# Shaping a nanobody against ribosome-binding factor A

This site on ribosome-binding factor A, from Gammaproteobacteria, poses a problem of mixed chemistry. A tryptophan, a histidine and several small residues lie along a helical surface, flanked by charged side chains and a loop. A nanobody has to cover the nonpolar parts without leaving polar groups short of partners.

Target sequence: MAREFSRSDRVAAEVQRELATTIQMEFRNPKLGFITVNTVRVSRDLDVAKVYVGVMNADESQIEESLKILNKSAPWLRHALSGRVRMRRVPELRFVFDESIERGARLTTLIENLDLPDKKDDADSD

Starting nanobody: QVQLQESGGGLVQAGGSLRLSCKASGITVSGVATTWYRQAPGKERELVALILIFGFTYTVDSVKGRFTISRDNVQNTVYLEMNNLKPEDTAVYYCNAFSTSTGEEYWGQGTQVTVSS

Predicted starting complex, target first:
Amino acid sequence: MAREFSRSDRVAAEVQRELATTIQMEFRNPKLGFITVNTVRVSRDLDVAKVYVGVMNADESQIEESLKILNKSAPWLRHALSGRVRMRRVPELRFVFDESIERGARLTTLIENLDLPDKKDDADSD
Amino acid sequence: QVQLQESGGGLVQAGGSLRLSCKASGITVSGVATTWYRQAPGKERELVALILIFGFTYTVDSVKGRFTISRDNVQNTVYLEMNNLKPEDTAVYYCNAFSTSTGEEYWGQGTQVTVSS
């Protein structure tokens, strides 16, 4: 039943958990949207962690401002993680907006439209 | 204008103690994360200790158990208590403040700590 995880999978999971906690505690700015840490992907050499974030209840400009501040904060967040995670070297952090939830919603809508009775003019080459 | 002023450095014998102060003006220390760095001659600047806005503290392994970071919100000052000092602790110590609201970073000018053997 239990699946073996690679070292980078374990690093990614630990970074995701501790980073989510740190962001919740330290980024209490009401002009920014509510930031969630959705997925962390760590490079093979463990040098870089790409952090996919959601920004809830936010318009496009709030999302952009939140990402700007997060990426300016990346060196500091890396240092803050140094005492919270069990690794010799914390990866450098890069924050990107997580479009996967929106893409998933679009795909669901497309599938539902394909199941509608009439016209299937939009053929996907999936 | 945001200013950070370090003080409390000086010359001390090995095994001795110093307390560094980082007095802030133009910001409140309770609203920023504060980090002490040090730079020895010919070496790169390195993190020593940090204190987060909500009180989490961290010290690097080389000074763990000897150095303690703390914050006094009334005096608007962050301290680095340094005990059992060793010659390898000799460096210029810098205070750094970081705003998670703006991503802005502020540096003090540094205070010299010299530990004689």
């Amino acid at each position: 039943m239990a699946r073996e995880f690679s070292r980078s999978d374990r690093v990614a999971a630990e970074v995701q958990r501790e980073l989510a906690t740190t962001i919740q505690m330290e980024f209490r700015n009401p002009k920014l949207g509510f930031i969630t840490v959705n997925t962390v992907r760590v490079s093979r050499d463990l040098d870089v962690a790409k952090v996919y974030v959601g920004v809830m209840n936010a318009d496009e400009s709030q999302i952009e401002e939140s990402l700007k501040i997060l990426n300016k904060s990346a060196p500091w967040l890396r240092h803050a993680l140094s005492g919270r995670v069990r690794m010799r070297r914390v990866p450098e952090l890069r924050f990107v907006f997580d479009e996967s939830i929106e893409r998933g919603a679009r795909l669901t809508t497309l599938i539902e439209n394909l199941d509608l009775p009439d016209k299937k003019d939009d053929a996907d080459s999936d | 204008q945001v200013q950070l002023q370090e003080s409390g450095g000086g010359l001390v014998q090995a095994g001795g103690s110093l307390r560094l102060s980082c007095k802030a003006s133009g910001i409140t220390v309770s609203g920023v994360a504060t980090t002490w760095y040090r730079q020895a001659p010919g070496k790169e600047r390195e993190l020593v200790a940090l204190i987060l806005i909500f009180g989490f503290t961290y010290t690097v392994d080389s000074v763990k158990g000897r150095f303690t970071i703390s914050r006094d919100n009334v005096q608007n000052t962050v301290y680095l208590e340094m005990n059992n000092l060793k010659p390898e602790d000799t460096a210029v110590y810098y205070c750094n403040a970081f705003s998670t609201s703006t991503g802005e970073e502020y540096w003090g000018q540094g205070t010299q700590v010299t530990v004689s053997s």

Numbering runs sequentially along each chain, not by an antibody scheme. All structures and binding outcomes here are computed predictions, not measurements.

## Y58S+F98A

The nanobody's Tyr58, in CDR2, rests on the target's Ser82 and Gly83, while Phe98, in CDR3, lies against the target's Ser73 and Trp76. With both shortened, the mutant is predicted to bind worse than the starting design. No reliable pose emerges. Losing ring surface is a plausible cause, though the paired swaps cannot be judged separately.

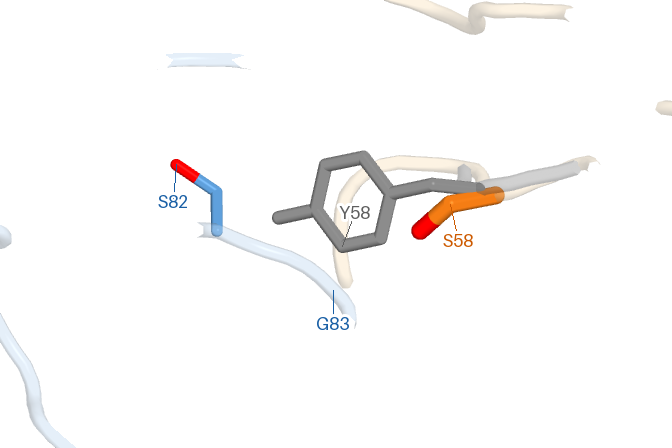
Y58S, overlaid on the earlier design's pose near Ser82 and Gly83, with the old side chain gray, the new one orange and target residues blue. Here and below, any dashes link polar atoms that lie close in one sampled model; a bond that most other predictions lack is treated as absent in the text.

## A33G

Ala33, in CDR1, sets its methyl group against the target's Trp76. Removing that group is predicted to improve binding, and the mutant becomes the best design so far. Gly33 only grazes Trp76. The extra room may let the bulky indole settle more comfortably against the nanobody.

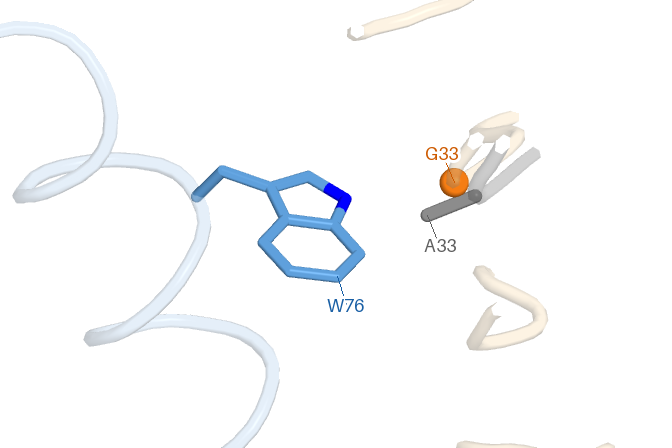
A33G beside the target's Trp76.

## L52G

Leu52, in CDR2, contacts the target's Glu26, Trp76 and Ala80. With glycine here, the mutant is predicted to bind far worse and is dropped. The complex has no dependable pose. In this version of CDR2, deleting the leucine probably leaves a gap that its neighbours cannot close.

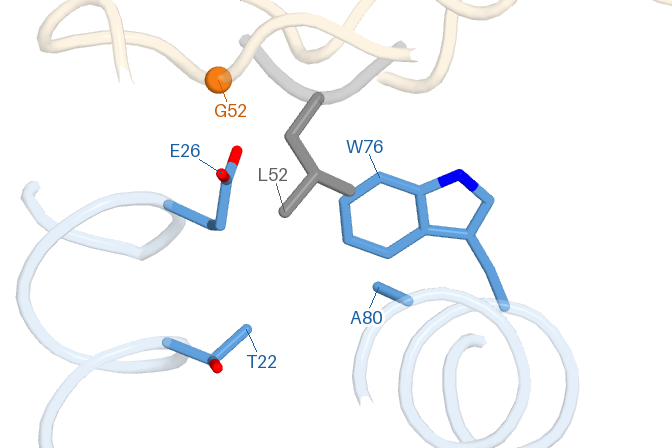
L52G with the target's Thr22, Glu26, Trp76 and Ala80.

## I53K+F54N

In CDR2, Ile53 and Phe54 both lean on the target's Glu26 and form backbone hydrogen bonds to it, and Phe54 also touches Met25. Predicted binding is far worse after the double swap, so neither is kept. No convincing pose remains. Lysine might seem a natural partner for glutamate, but the loss of nonpolar packing may outweigh any attraction.

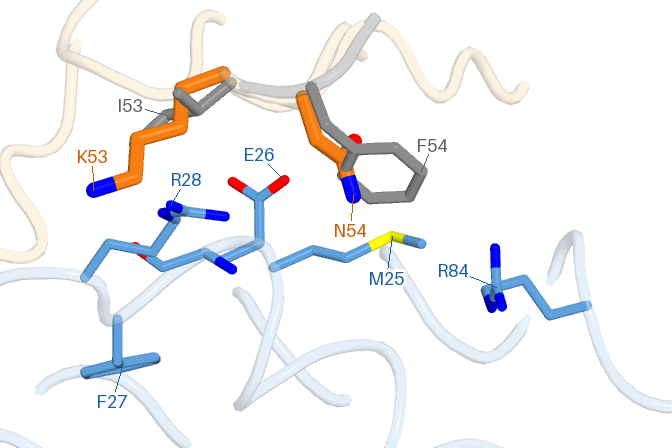
I53K+F54N, overlaid on the earlier pose, with the target's Met25, Glu26, Phe27, Arg28 and Arg84.

## G103N

Gly103, in CDR3, just brushes the target's Ile69 and Lys72. The asparagine mutant is predicted to bind far worse, and glycine stays. Its placement on the target is uncertain. A side chain may crowd the helix, or the loop may need backbone angles that glycine adopts most easily.

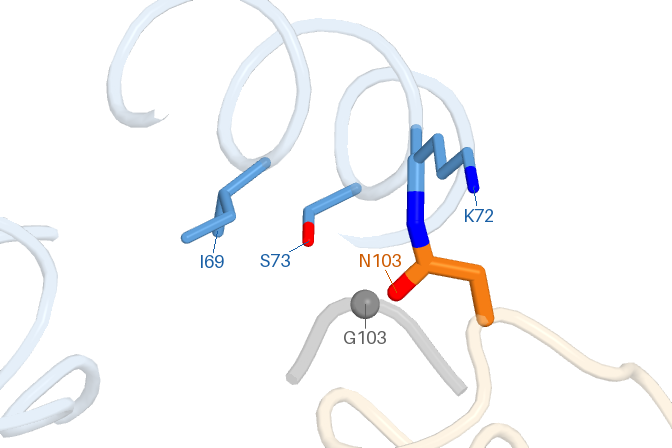
G103N near the target's Ile69, Lys72 and Ser73.

## L52G+F54S

This mutant again removes Leu52 from the target's Glu26, Trp76 and Ala80, and also replaces Phe54, which touches Met25 and Glu26. It is predicted to bind better and takes over as the best design so far.

Ser54 keeps the Met25 contact and the backbone hydrogen bond to Glu26, and adds a side-chain hydrogen bond to that glutamate. Gly52 hardly reaches Glu26 or Trp76, and the nanobody's Thr100 stops packing on Glu26. Since L52G alone fares so poorly, F54S is what makes it acceptable, perhaps by letting a slimmer CDR2 reseat around a polar anchor.

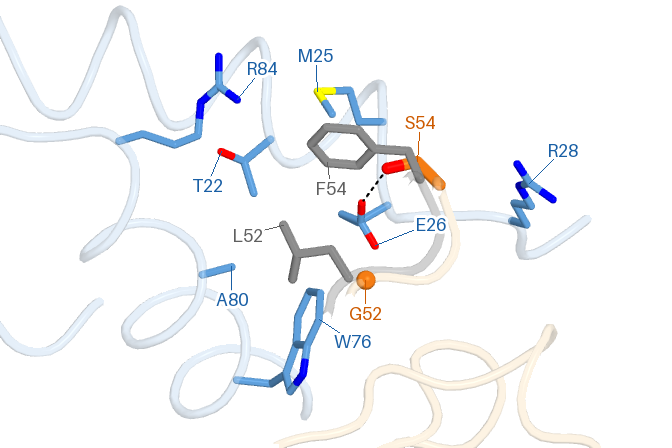
L52G+F54S with target residues including Met25, Glu26, Trp76 and Ala80.

## F98H

The nanobody's Phe98 covers the target's Ser73 and Trp76. Histidine in its place is predicted to bind better and is carried forward. His98 retains both contacts and hydrogen-bonds to Ser73, while the nanobody's Glu104 regains a salt bridge with the target's Lys72. Imidazole seems well suited to this spot, offering a flat face to the tryptophan and a polar edge to the serine.

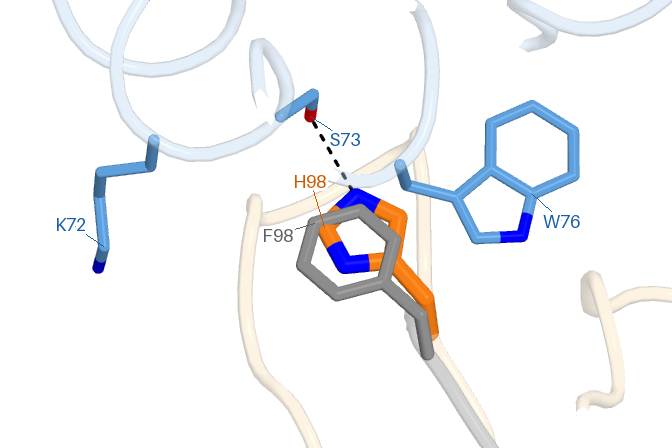
F98H beside the target's Lys72, Ser73 and Trp76.

## S101R+E105D

In CDR3, Ser101 makes a backbone hydrogen bond to the target's Asn29, and Glu105 has no lasting target contact. Together the swaps give better predicted binding, and both join the best design so far.

Arg101 keeps that bond and lies against the target's Pro30, while Asp105 stays uninvolved. The nanobody's Thr100 trades its hydrogen bond to the Glu26 backbone for bonds to the Arg28 backbone and Asn29. The backbone of its Thr102 bonds to the target's Lys72, and its Phe56 leaves Ala80. A better-seated CDR3 may explain the gain, although neither swap is tested alone.

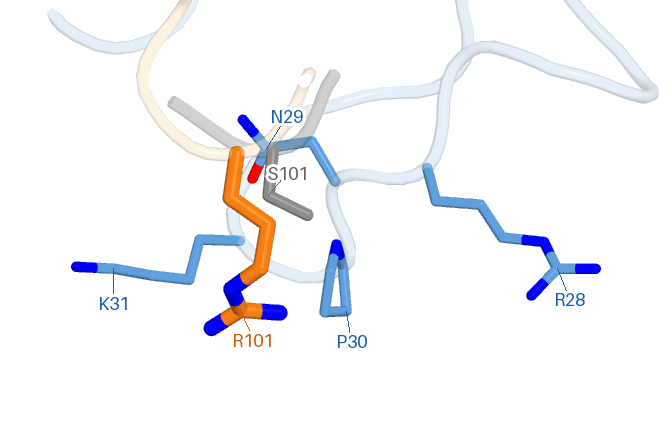
S101R with the target's Arg28, Asn29, Pro30 and Lys31.

## S54L+S99D

The nanobody's Ser54 touches the target's Met25 and hydrogen-bonds to Glu26, while Ser99, in CDR3, skims Ser73. This mutant is predicted to bind worse and is set aside. Leu54 still meets Met25 but loses both backbone and side-chain bonds to Glu26, and Asp99 finds no steady partner. The lost bonds are a likely cost, though the new charge could contribute.

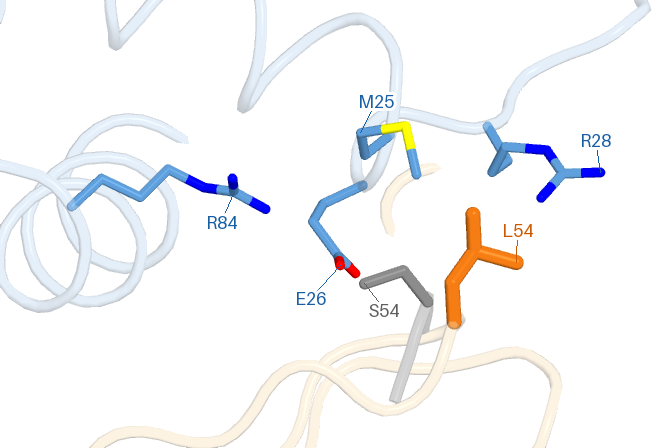
S54L with the target's Met25, Glu26, Arg28 and Arg84.

## G52V

The nanobody's Gly52 makes only glancing contact with the target's Glu26 and Trp76. Valine leaves predicted binding about the same, so glycine is retained. Val52 packs against both residues, but the nanobody's Ile53 loses contact with Arg28, and Thr100 shifts its hydrogen bonding from Arg28 and Asn29 back to Glu26. The gains and losses appear to cancel.

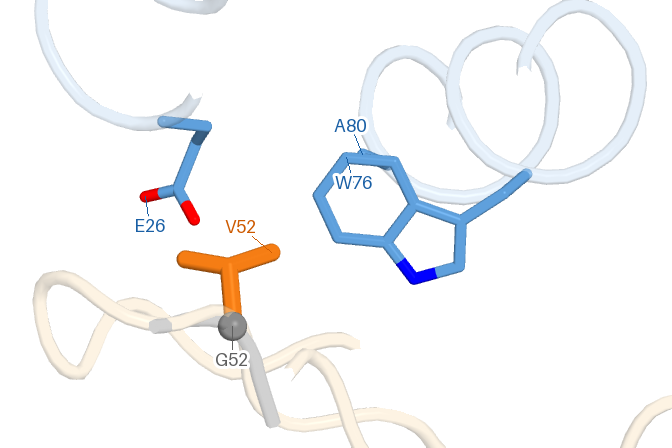
G52V near the target's Glu26, Trp76 and Ala80.

## G33R

Gly33, in CDR1, sits at the edge of the target's Trp76. With arginine there, the mutant is predicted to bind far worse and is discarded. It has no trustworthy pose. Given that even alanine trails glycine, a long, charged side chain probably has no room beside the indole.

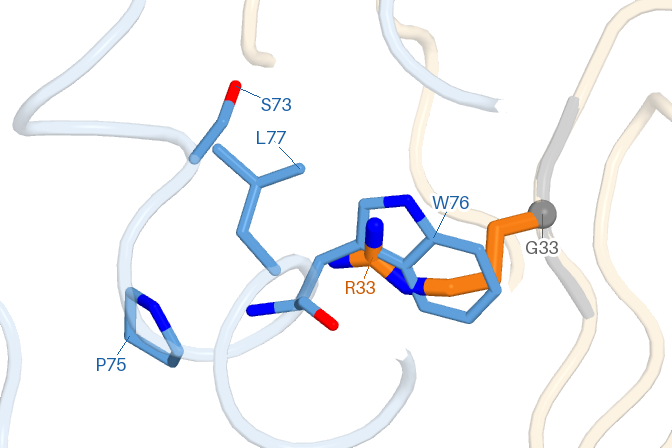
G33R, overlaid on the earlier pose, with the target's Ser73, Pro75, Trp76 and Leu77.

## I51H

Ile51, in CDR2, scarcely touches the target's Trp76. The histidine mutant is predicted to bind about as well as the best design so far, which stays unchanged. His51 has no persistent target contact, suggesting that this side chain contributes little to the interface.

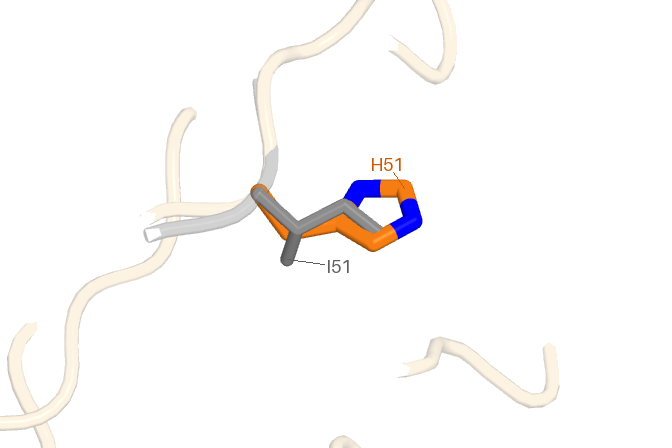
I51H, with no target residue close enough to be drawn.

## H98G

The nanobody's His98 hydrogen-bonds to the target's Ser73 and packs against both it and Trp76. Swapping it for glycine makes predicted binding far worse, so histidine remains. No reliable pose is found. The swap removes the ring and its polar group and may loosen CDR3, which points to position 98 as an anchor.

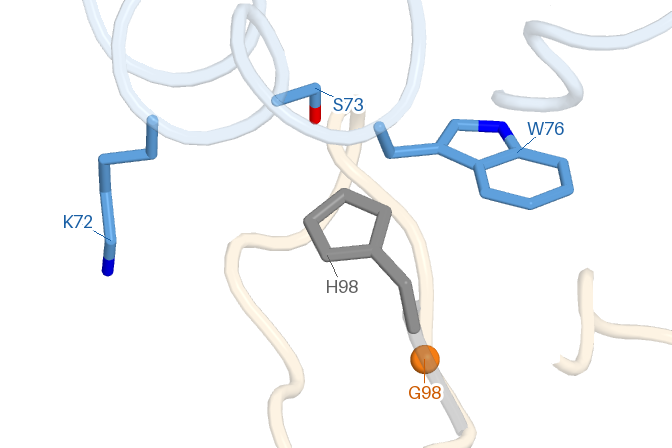
H98G, overlaid on the earlier pose, with the target's Lys72, Ser73 and Trp76.

## Y58W+H98Q

Here the nanobody's Tyr58, over the target's Ser82 and Gly83, changes along with His98, the partner of Ser73 and Trp76. The pair is predicted to bind far worse and is not kept. The pose is again uncertain. Glutamine can hydrogen-bond but lacks a ring, and tryptophan may be too large at 58, so either could be responsible.

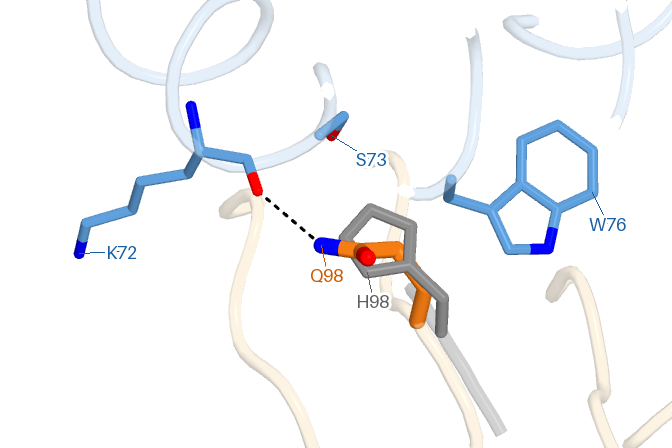
H98Q near the target's Lys72, Ser73 and Trp76.

## F56R+S99Q

Phe56, in CDR2, lies on the target's Gly83 and Arg84, and Ser99, in CDR3, lightly touches Ser73. Far worse binding is predicted for this mutant, and both swaps are dropped. Arg56 now contacts the target's Met25 and brings its positive charge close to Arg84, while Gln99 makes no steady contact. Repulsion and lost aromatic packing are likely causes, but an effect of Gln99 cannot be excluded.

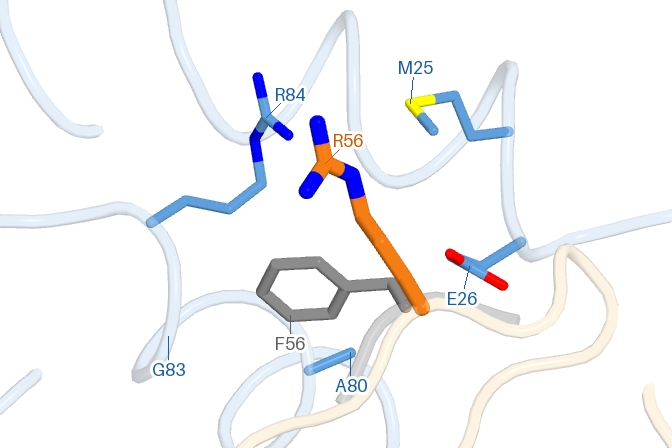
F56R with the target's Met25, Glu26, Ala80, Gly83 and Arg84.

## G103T

The nanobody's Gly103 now passes close to the target's Ile69, Lys72 and Ser73, with little contact. Threonine is predicted to bind far worse, and glycine is kept.

Thr103 packs on Ile69 and Lys72, and the nanobody's Arg101 gains a backbone bond with Arg28. However, its Thr102 loses the bond to Lys72, and Phe56 slides from Gly83 and Arg84 to Glu26 and Ala80. Added bulk seems to shift the whole nanobody, consistent with the asparagine result.

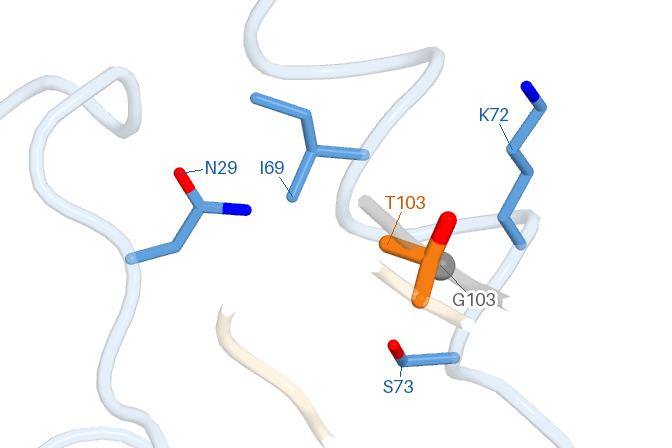
G103T with the target's Asn29, Ile69, Lys72 and Ser73.

## Y58H+R101K

The nanobody's Tyr58 covers the target's Ser82 and Gly83, while Arg101 bonds through its backbone to Asn29 and touches Pro30. Predicted binding is essentially unchanged, and the swaps are not adopted. His58 preserves the tyrosine's contacts, and Lys101 keeps the backbone bond but loses Pro30. A smaller ring appears adequate at 58, and the Pro30 contact may be dispensable.

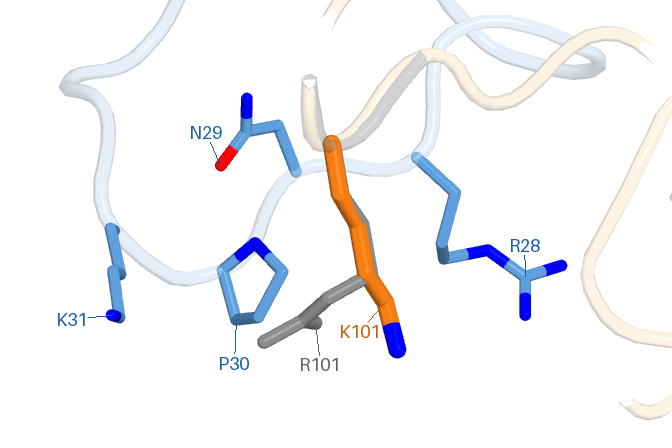
R101K beside the target's Arg28, Asn29, Pro30 and Lys31.

## What this target wants

The best design overall carries A33G+L52G+F54S+F98H+S101R+E105D. It is predicted to bind far better than the starting nanobody, with a confidently modelled interface.

Final nanobody: QVQLQESGGGLVQAGGSLRLSCKASGITVSGVGTTWYRQAPGKERELVALIGISGFTYTVDSVKGRFTISRDNVQNTVYLEMNNLKPEDTAVYYCNAHSTRTGEDYWGQGTQVTVSS

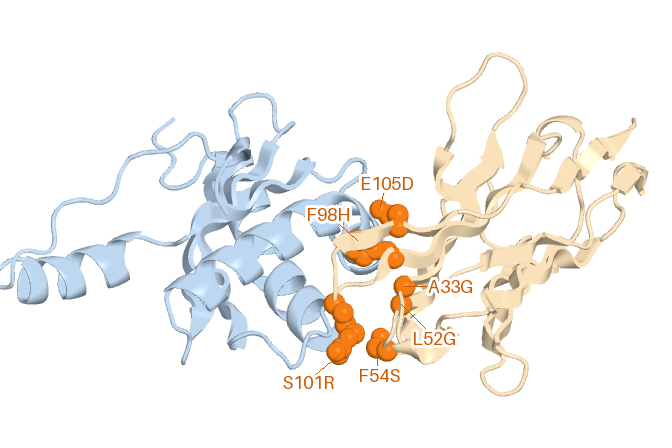
The final complex, with the target pale blue, the nanobody pale orange and side chains that differ from the start as orange spheres.

Around the target's Trp76, the predictions favor glycine at nanobody position 33 and a ring at 98, preferably histidine, which also bonds to Ser73. At Glu26 they favor serine at 54, with glycine or valine at 52 and the backbone bond from Ile53 intact. The target's Ser82, Gly83 and Arg84 suit flat side chains: phenylalanine at 56 and tyrosine or histidine at 58.

Along the target's loop and Lys72, nanobody residues 100 to 102 work largely through hydrogen bonds involving backbone, and arginine or lysine fits at 101. The nanobody's Tyr37, Leu47 and Leu50 cover the target's His79, though none is varied here.

The predictions disfavor added bulk at 33 or 103, losing the ring at 98, and probably positive charge at 56. They also warn against judging a position in isolation, since glycine at 52 is costly beside Phe54 yet acceptable beside Ser54.